Sequence edits to an antibody Fv modelled against a Halorubrum type IV pilin

The starting design was an antibody Fv that sat with loops from both chains against a type IV pilin from Halorubrum sp. Atlit-26R. All structures were computed rather than measured, and each change in binding reflects how a prediction rated that variant's interface.

Target, possibly a single domain: MDTLKSSASSSNLTRRLGLGDQLGDTAPQATFTIDDNSTDTINITKTGGQSIDGDDLALSVDGERVNESIGGGPWQTGERRQISSDSEFAGGEAVVRIIHDPSGNAIFERTWDFS

Starting design: VH: EVKLVESGGGLVKPGGSLKLSCAASGFTLSEYLMSWIRQTPEKRLEWVATITGRRGITYYPDSVKGRFTISKDNARNTLYLQMSSLRSGDTALYYCTRENGDLGYVGVWGQGTTVTVSS VL: DVLMTQTPLSLPVSLGDQASISCRSSQSLVDKNGNNFLEWYLQKPGQSPKLLIYKASKRASGVPDRFSGSGSGTDFTLKISRVEAEDLGVYYCFQDLKRPGTFGSGTKLEIK

Predicted starting complex, target first:
Amino acid sequence: MDTLKSSASSSNLTRRLGLGDQLGDTAPQATFTIDDNSTDTINITKTGGQSIDGDDLALSVDGERVNESIGGGPWQTGERRQISSDSEFAGGEAVVRIIHDPSGNAIFERTWDFS
Amino acid sequence: EVKLVESGGGLVKPGGSLKLSCAASGFTLSEYLMSWIRQTPEKRLEWVATITGRRGITYYPDSVKGRFTISKDNARNTLYLQMSSLRSGDTALYYCTRENGDLGYVGVWGQGTTVTVSS
Amino acid sequence: DVLMTQTPLSLPVSLGDQASISCRSSQSLVDKNGNNFLEWYLQKPGQSPKLLIYKASKRASGVPDRFSGSGSGTDFTLKISRVEAEDLGVYYCFQDLKRPGTFGSGTKLEIK
Repeated sequence: MDTLKSSASSSNLTRRLGLGDQLGDTAPQATFTIDDNSTDTINITKTGGQSIDGDDLALSVDGERVNESIGGGPWQTGERRQISSDSEFAGGEAVVRIIHDPSGNAIFERTWDFS
Repeated sequence: EVKLVESGGGLVKPGGSLKLSCAASGFTLSEYLMSWIRQTPEKRLEWVATITGRRGITYYPDSVKGRFTISKDNARNTLYLQMSSLRSGDTALYYCTRENGDLGYVGVWGQGTTVTVSS
Repeated sequence: DVLMTQTPLSLPVSLGDQASISCRSSQSLVDKNGNNFLEWYLQKPGQSPKLLIYKASKRASGVPDRFSGSGSGTDFTLKISRVEAEDLGVYYCFQDLKRPGTFGSGTKLEIK
């Protein structure tokens, strides 16, 4: 429920979503929050927008894809998904993205401190 | 507009060194995984270096490990490839690339800069 | 490193023909979720490579349905049901499941 989006964060997300609309398939519109992480997992809740098939979504951390798809079928608002990585996230600040593979666009982007 | 422009290619003798540059515009380079991919005269594509986003972790294939160094200057939004101990097999068109959410390295490619290693 | 072997290296065709390109990997390309993580790229003359197929069989956005990918594990195929002039160029398979990412040797699709 508590999103990390501020006015500045919202403007960045809006700009990226607008760019997706110019690149072929339209990226779905949705909002998310990062809830927490462990050494090799991250928990993300979908907070709004369109239902999106998790099999079309991937997680990127620090510019590197950390799984092949988020999975779990259609992702509805209010649902939390835990995403596991084969490698440790390692401490420090990184950009977390959710990639919509059919459109090729990031639909979520947030800097997160993995501590 | 997202754009990558490579420079610094040229003719060099075996054993020599060369530093390639890649100027990035339209995005913040430190937020993305960046790579160098080369294309040989035989049209083979070979990955040669990767650097991760803010943490700057680097990866190399065995063929260039110890001879090539990828780096970046975030203040200048520029990616580099320092090449040393060059061999004739390093002759190629060197592409700067960015992963942009597609599955693989074919997100954003520059036009390439040519390196020729010849005695 | 994962070796990617493409055949044929050159494939002359007439427009309208079906074309078939093979890619074999030295290691399995199945990820921990059961997906075959193999990509196909086309490089047209004078251009950078562009993604055609991901996850072995899924077409990237804007790719015509005459392109299809198939295969699993270590053996993969790209088919073009009716070759058009815009399809000419060099086709590459690629994996980045097992670091480092590696490309196949390329297959030049050209007019007979």

Binder residues carry the prefix H: (heavy) or L: (light), and unprefixed residues belong to the target. Numbering is sequential along each chain and follows no antibody scheme.

Initially, CDR-H2 gathered around target Asp62, which formed a salt bridge with H:Arg55. Next to it, H:Leu33 lay against Gly63 and Glu64, and L:Arg99 paired with Glu64. Further salt bridges joined H:Arg54 to Glu93, H:Glu31 to Arg97 and L:Lys32 to Asp86. CDR-H3 made little contact beyond H:Leu103 resting on target Asp101.

1. With proline in place of H:Leu33 and serine in place of both H:Arg55 and H:Gly101, computed binding fell sharply. No reliable pose emerged. Serine cannot reproduce the arginine's salt bridge to Asp62, and proline may have disturbed the packing on Gly63 and Glu64, but these effects were not separated.

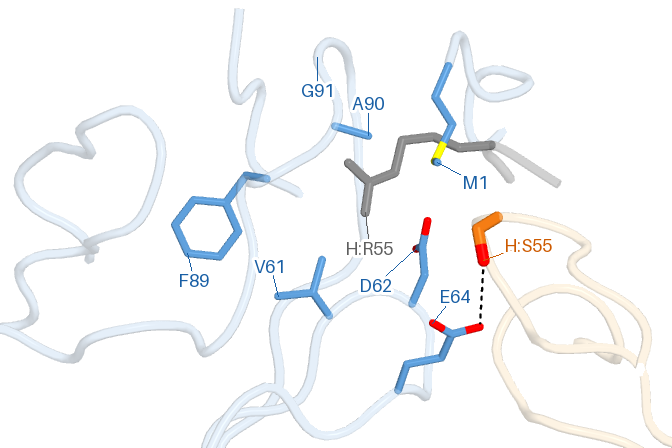
Serine in place of H:Arg55 near Asp62 and Glu64, with the old side chain gray, the new one orange and target residues blue. Throughout, dashed lines are the polar contacts of just the one model drawn; the description keeps to bonds found in a majority of the models.

2. Tryptophan in place of H:Glu31, serine in place of H:Leu103 and threonine in place of L:Lys55 weakened the modelled interaction. The Fv's placement was uncertain. Removing the charge paired with Arg97, or the leucine against target Asp101, could have contributed.

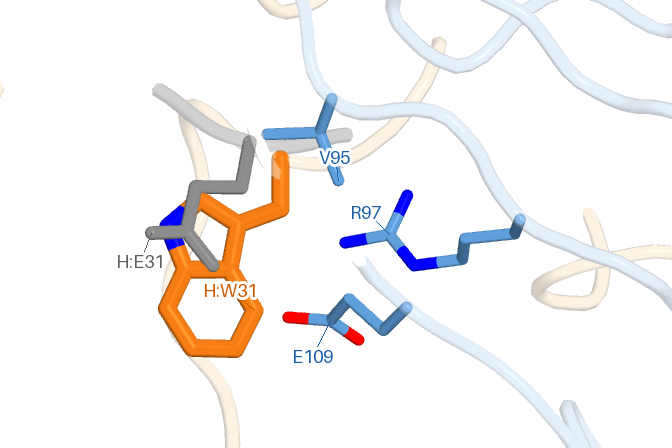
Tryptophan in place of H:Glu31, overlaid on the earlier pose beside Val95, Arg97 and Glu109.

3. Tyrosine in place of H:Arg55 and asparagine in place of L:Arg99 were strongly disfavored by the calculation. New contacts could not be assigned. The arginines had paired with Asp62 and Glu64, suggesting that this acidic patch needed positive partners.

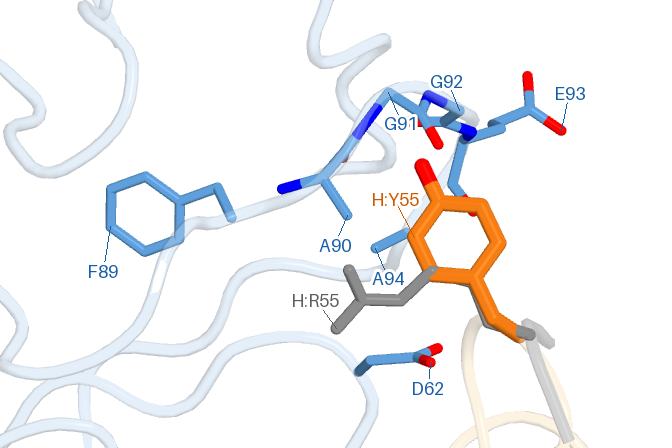
Tyrosine in place of H:Arg55, overlaid on the earlier pose near Asp62 and Glu93.

4. A candidate with aspartate in place of both H:Leu33 and L:Ser61, plus leucine in place of H:Gly101, had much lower computed binding. Its pose was unresolved. The former leucine had touched Glu64 and the serine had hydrogen-bonded to the Asp25 backbone, so both new carboxylates risked repulsion.

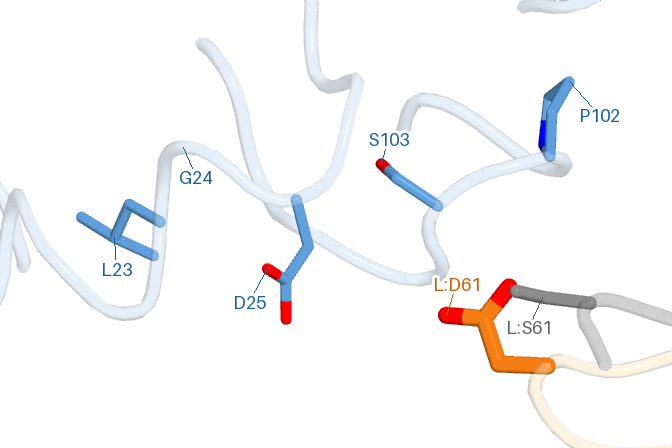
Aspartate in place of L:Ser61, near Gly24 and Asp25.

5. The modelled interaction became far weaker with serine in place of H:Arg55, tryptophan in place of H:Glu99 and glycine in place of L:Arg99. No dependable arrangement was found. The positive partners of Asp62 and Glu64 were again removed, and the bulky tryptophan near Gly63 may have added strain.

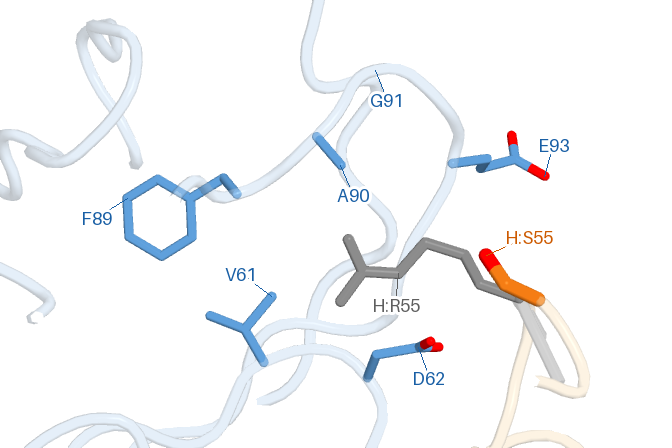
Serine in place of H:Arg55, superposed on the earlier pose near Asp62 and Ala90.

6. Alanine in place of H:Gly53 and tryptophan in place of H:Tyr59 raised computed binding. Within CDR-H2, the alanine kept the backbone hydrogen bond to Asp62 and added packing, while the larger indole lay against Glu64, which tyrosine had only grazed. The pose shifted, bringing the light chain against Asn67 and Ser69 and drawing H:Glu31 away from Val95 and the like-charged Glu109. Either edit might have improved the fit, and both were carried into the new running best.

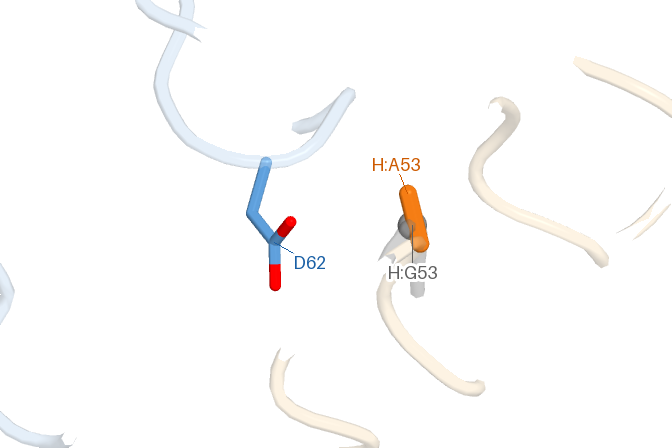
Alanine in place of H:Gly53, beside Asp62.

7. With glycine in place of H:Arg54 and phenylalanine in place of H:Asp102, the modelled interaction got much weaker. The arginine had contacted Asp62, Val95 and Thr111, whereas the aspartate had only skimmed the target. Glycine may have loosened CDR-H2, although no trustworthy pose was available to show this.

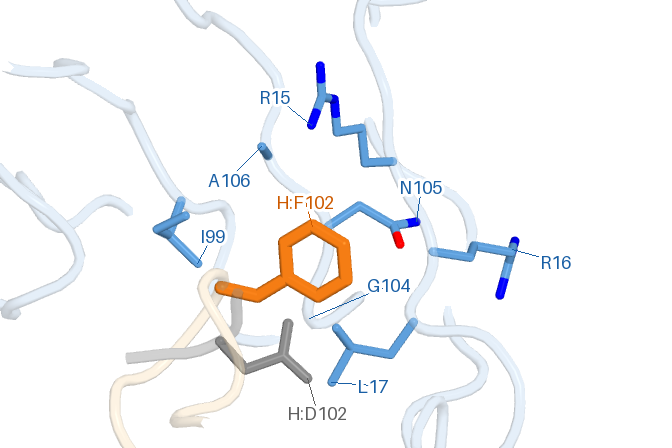
Phenylalanine in place of H:Asp102, near Ile99, Asn105 and Ala106.

8. Aspartate in place of both H:Gly101 and H:Gly107, with phenylalanine in place of H:Asp102, was favored by the calculation. Where glycine had merely brushed Ile99, H:Asp101 formed a salt bridge with Arg97, hydrogen-bonded to Ser60, made a backbone hydrogen bond with Arg65 and packed against Gly63 and Ile99. H:Phe102 settled on Asn105 and Ala106, while H:Asp107 made no lasting contact. Engaging CDR-H3 apparently outweighed some light-chain packing lost as the pose moved. This candidate became the running best, suggesting that phenylalanine alone did not explain the preceding result.

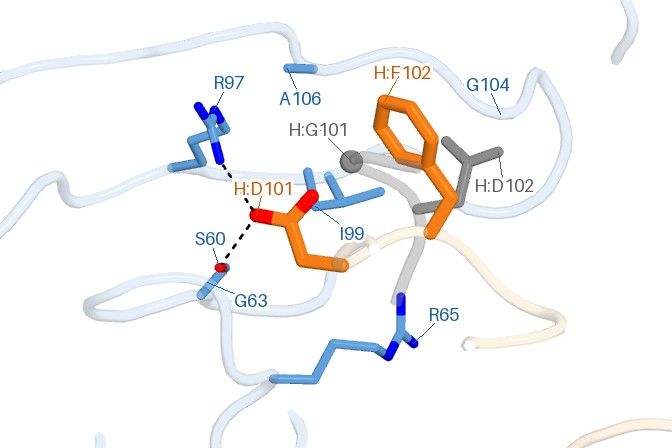
Aspartate in place of H:Gly101 and phenylalanine in place of H:Asp102, with Ser60, Arg97 and Ala106.

9. Computed binding went up with threonine in place of H:Glu99 and isoleucine in place of H:Leu103. Threonine lightly touched Gly63, where glutamate had lacked a stable contact, and isoleucine brushed Leu19 as well as Arg65. The pose shifted, but these marginal contacts did not explain the gain. Both edits joined the running best.

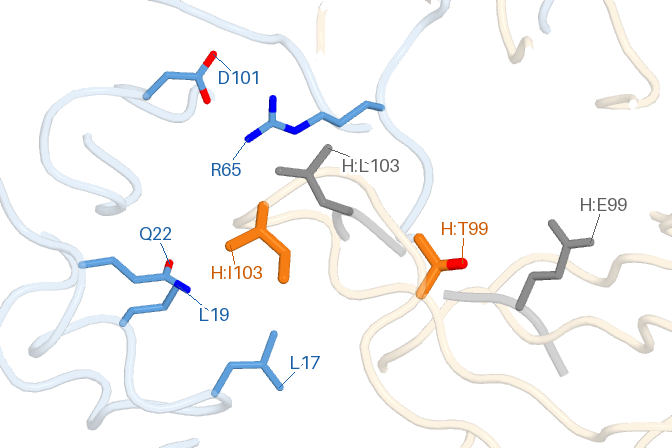
Threonine in place of H:Glu99 and isoleucine in place of H:Leu103, with Leu19 and Arg65.

10. Methionine in place of H:Asp101 and lysine in place of H:Gly104 greatly weakened the modelled interaction. Methionine touched Gly63 and Arg97 but lost the salt bridge and the hydrogen bonds to Ser60 and Arg65. L:Asp31 also lost its bonds to Ser69. The lysine's new salt bridge to Glu64 evidently did not compensate.

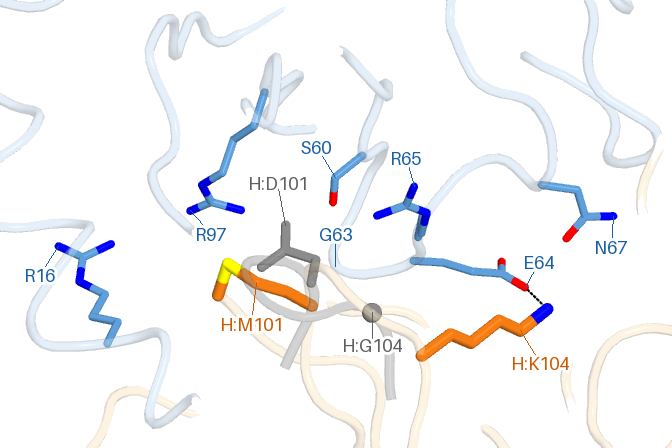
Methionine in place of H:Asp101 and lysine in place of H:Gly104, with Ser60, Glu64 and Arg97.

11. The calculation heavily disfavored tyrosine in place of H:Leu33, leucine in place of H:Arg55 and arginine in place of H:Asn100. The complex was poorly defined. In the running best, H:Arg55 paired with Asp62, lay along Gly91 to Ala94 and hydrogen-bonded to the backbones of Glu88 and Ala90. Leucine's inability to supply those polar contacts was one plausible cause.

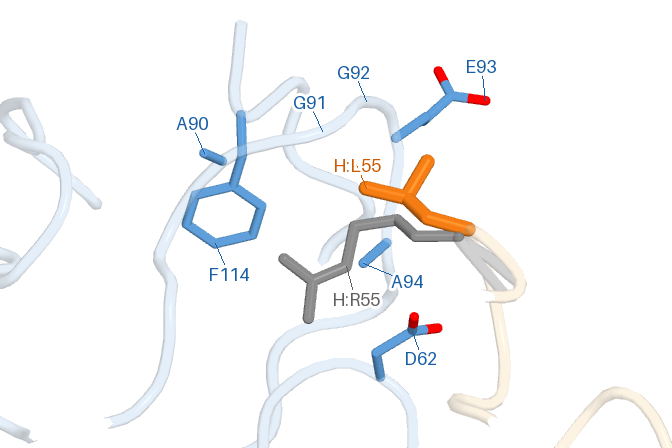
Leucine in place of H:Arg55, overlaid on the earlier pose near Asp62 and Ala90 to Ala94.

12. With isoleucine in place of H:Arg55 and proline in place of L:Phe37, computed binding went down. Isoleucine retained the backbone bond to Asp62 and much of the packing, but lost the salt bridge and the bonds to Glu88 and Ala90. Proline kept contact with Glu68 but not Asn67, and L:Asp31 released Ser69. Losses on either chain could have mattered.

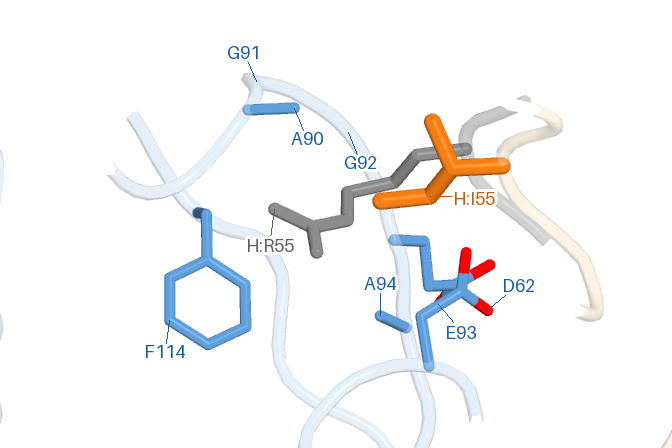
Isoleucine in place of H:Arg55, near Asp62, Gly92 and Glu93.

13. Phenylalanine in place of H:Asp107 and glutamine in place of L:Asp96 made the modelled interaction far weaker. Neither new residue held a target contact, and of the old pair only L:Asp96 had grazed Asn67. The effect was probably indirect, since the shifted pose lost hydrogen bonds from H:Arg55 to Glu88 and from H:Phe102 to Arg65.

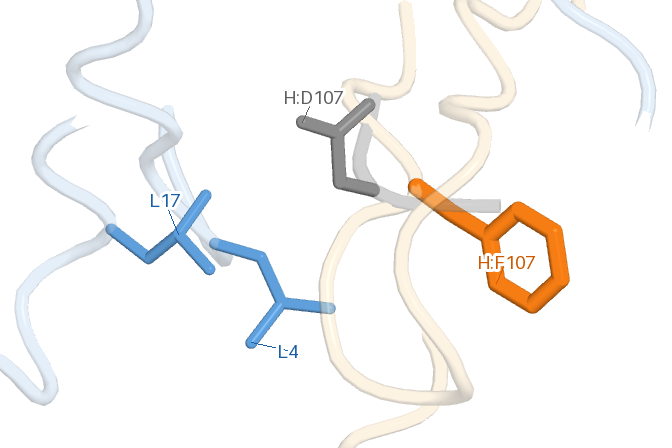
Phenylalanine in place of H:Asp107, with target Leu4 and Leu17.

14. Computed binding dropped steeply with arginine in place of H:Ala53 and asparagine in place of H:Ile57. The arginine preserved the backbone bond to Asp62 and reached Gly63, but brought positive charge close to Arg97. Asparagine, like isoleucine, remained peripheral. Repulsion or crowding may explain why H:Arg55 lost contact with Glu88, Gly91 and Gly92.

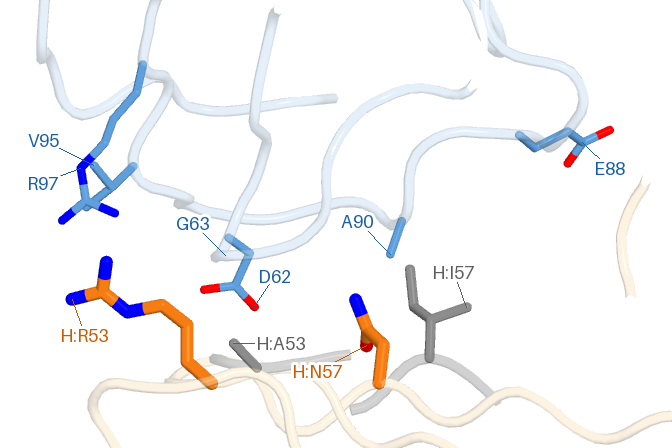
Arginine in place of H:Ala53 and asparagine in place of H:Ile57, with Asp62, Ala90 and Arg97.

15. Tyrosine in place of H:Asn100 and phenylalanine in place of H:Asp107 were strongly disfavored by the calculation. Tyrosine exchanged a faint contact with Arg16 for one with Gly63, and phenylalanine stayed off the target. H:Asp101 and H:Phe102 lost their backbone bonds to Arg65 despite added packing nearby. Together with candidate 13, this suggested that H:Asp107 supported the shape of CDR-H3, although that edit was never tested alone.

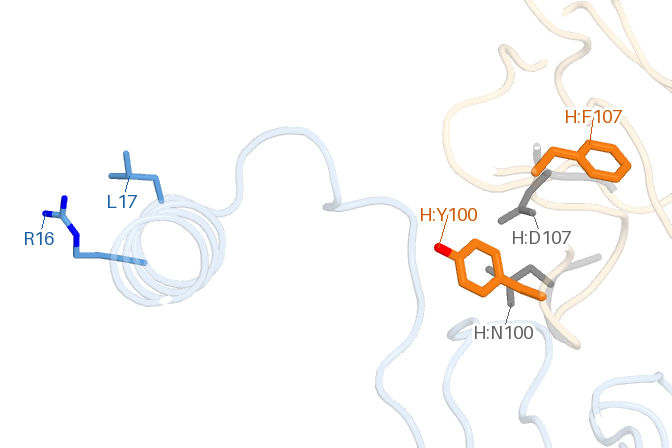
Tyrosine in place of H:Asn100 and phenylalanine in place of H:Asp107, with Arg16 and Leu17.

16. Phenylalanine in place of H:Leu33, tryptophan in place of L:Asp31 and isoleucine in place of L:Leu97 lowered computed binding greatly. The Fv could not be placed with confidence. The original residues had engaged Gly63 and Glu64, Ser69, and Asn67, respectively, so the larger rings may have crowded this stretch while removing hydrogen bonds to Ser69.

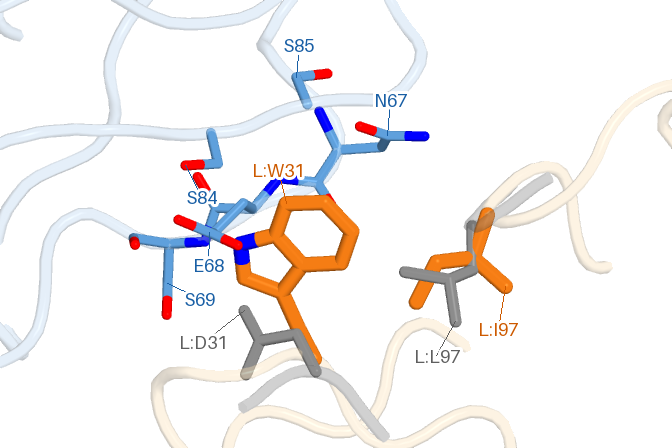
Tryptophan in place of L:Asp31 and isoleucine in place of L:Leu97, overlaid on the earlier pose near Asn67, Glu68 and Ser69.

The overall best was candidate 9, which also carried the edits of candidates 6 and 8. Its interface was confidently predicted, and its modelled interaction was far stronger than the starting design's.

Final design: VH: EVKLVESGGGLVKPGGSLKLSCAASGFTLSEYLMSWIRQTPEKRLEWVATITARRGITWYPDSVKGRFTISKDNARNTLYLQMSSLRSGDTALYYCTRTNDFIGYVDVWGQGTTVTVSS VL: DVLMTQTPLSLPVSLGDQASISCRSSQSLVDKNGNNFLEWYLQKPGQSPKLLIYKASKRASGVPDRFSGSGSGTDFTLKISRVEAEDLGVYYCFQDLKRPGTFGSGTKLEIK

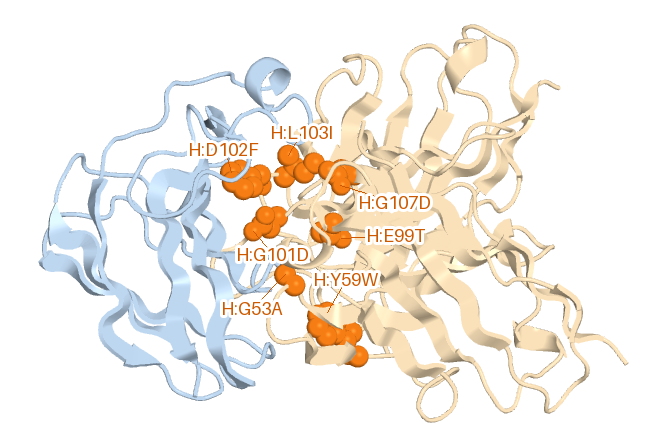
The whole final complex, with the target pale blue, the binder pale orange and side chains that differ from the start as orange spheres.

The predictions favored a binder that followed the target from Ser60 to Ser69. Around acidic Asp62, Glu64 and Glu93, they favored arginines at H:55, L:99 and H:54, supported by a hydrogen-bonding threonine at H:52, a small alanine at H:53, leucine at H:33 and a broad aromatic ring at H:59. In CDR-H3, they preferred aspartate at H:101 facing Ser60 and Arg97, with phenylalanine at H:102 against Asn105 and Ala106. On the light chain, polar L:Asp31, L:Asn33 and L:Asn35 suited Ser69, while L:Phe37 and L:Leu97 covered Asn67. Disfavored candidates removed the arginines or H:Asp101, replaced H:Leu33, put a large cation at H:53 or placed phenylalanine at H:107. Because edits always came in groups, these preferences for individual positions remain inferences.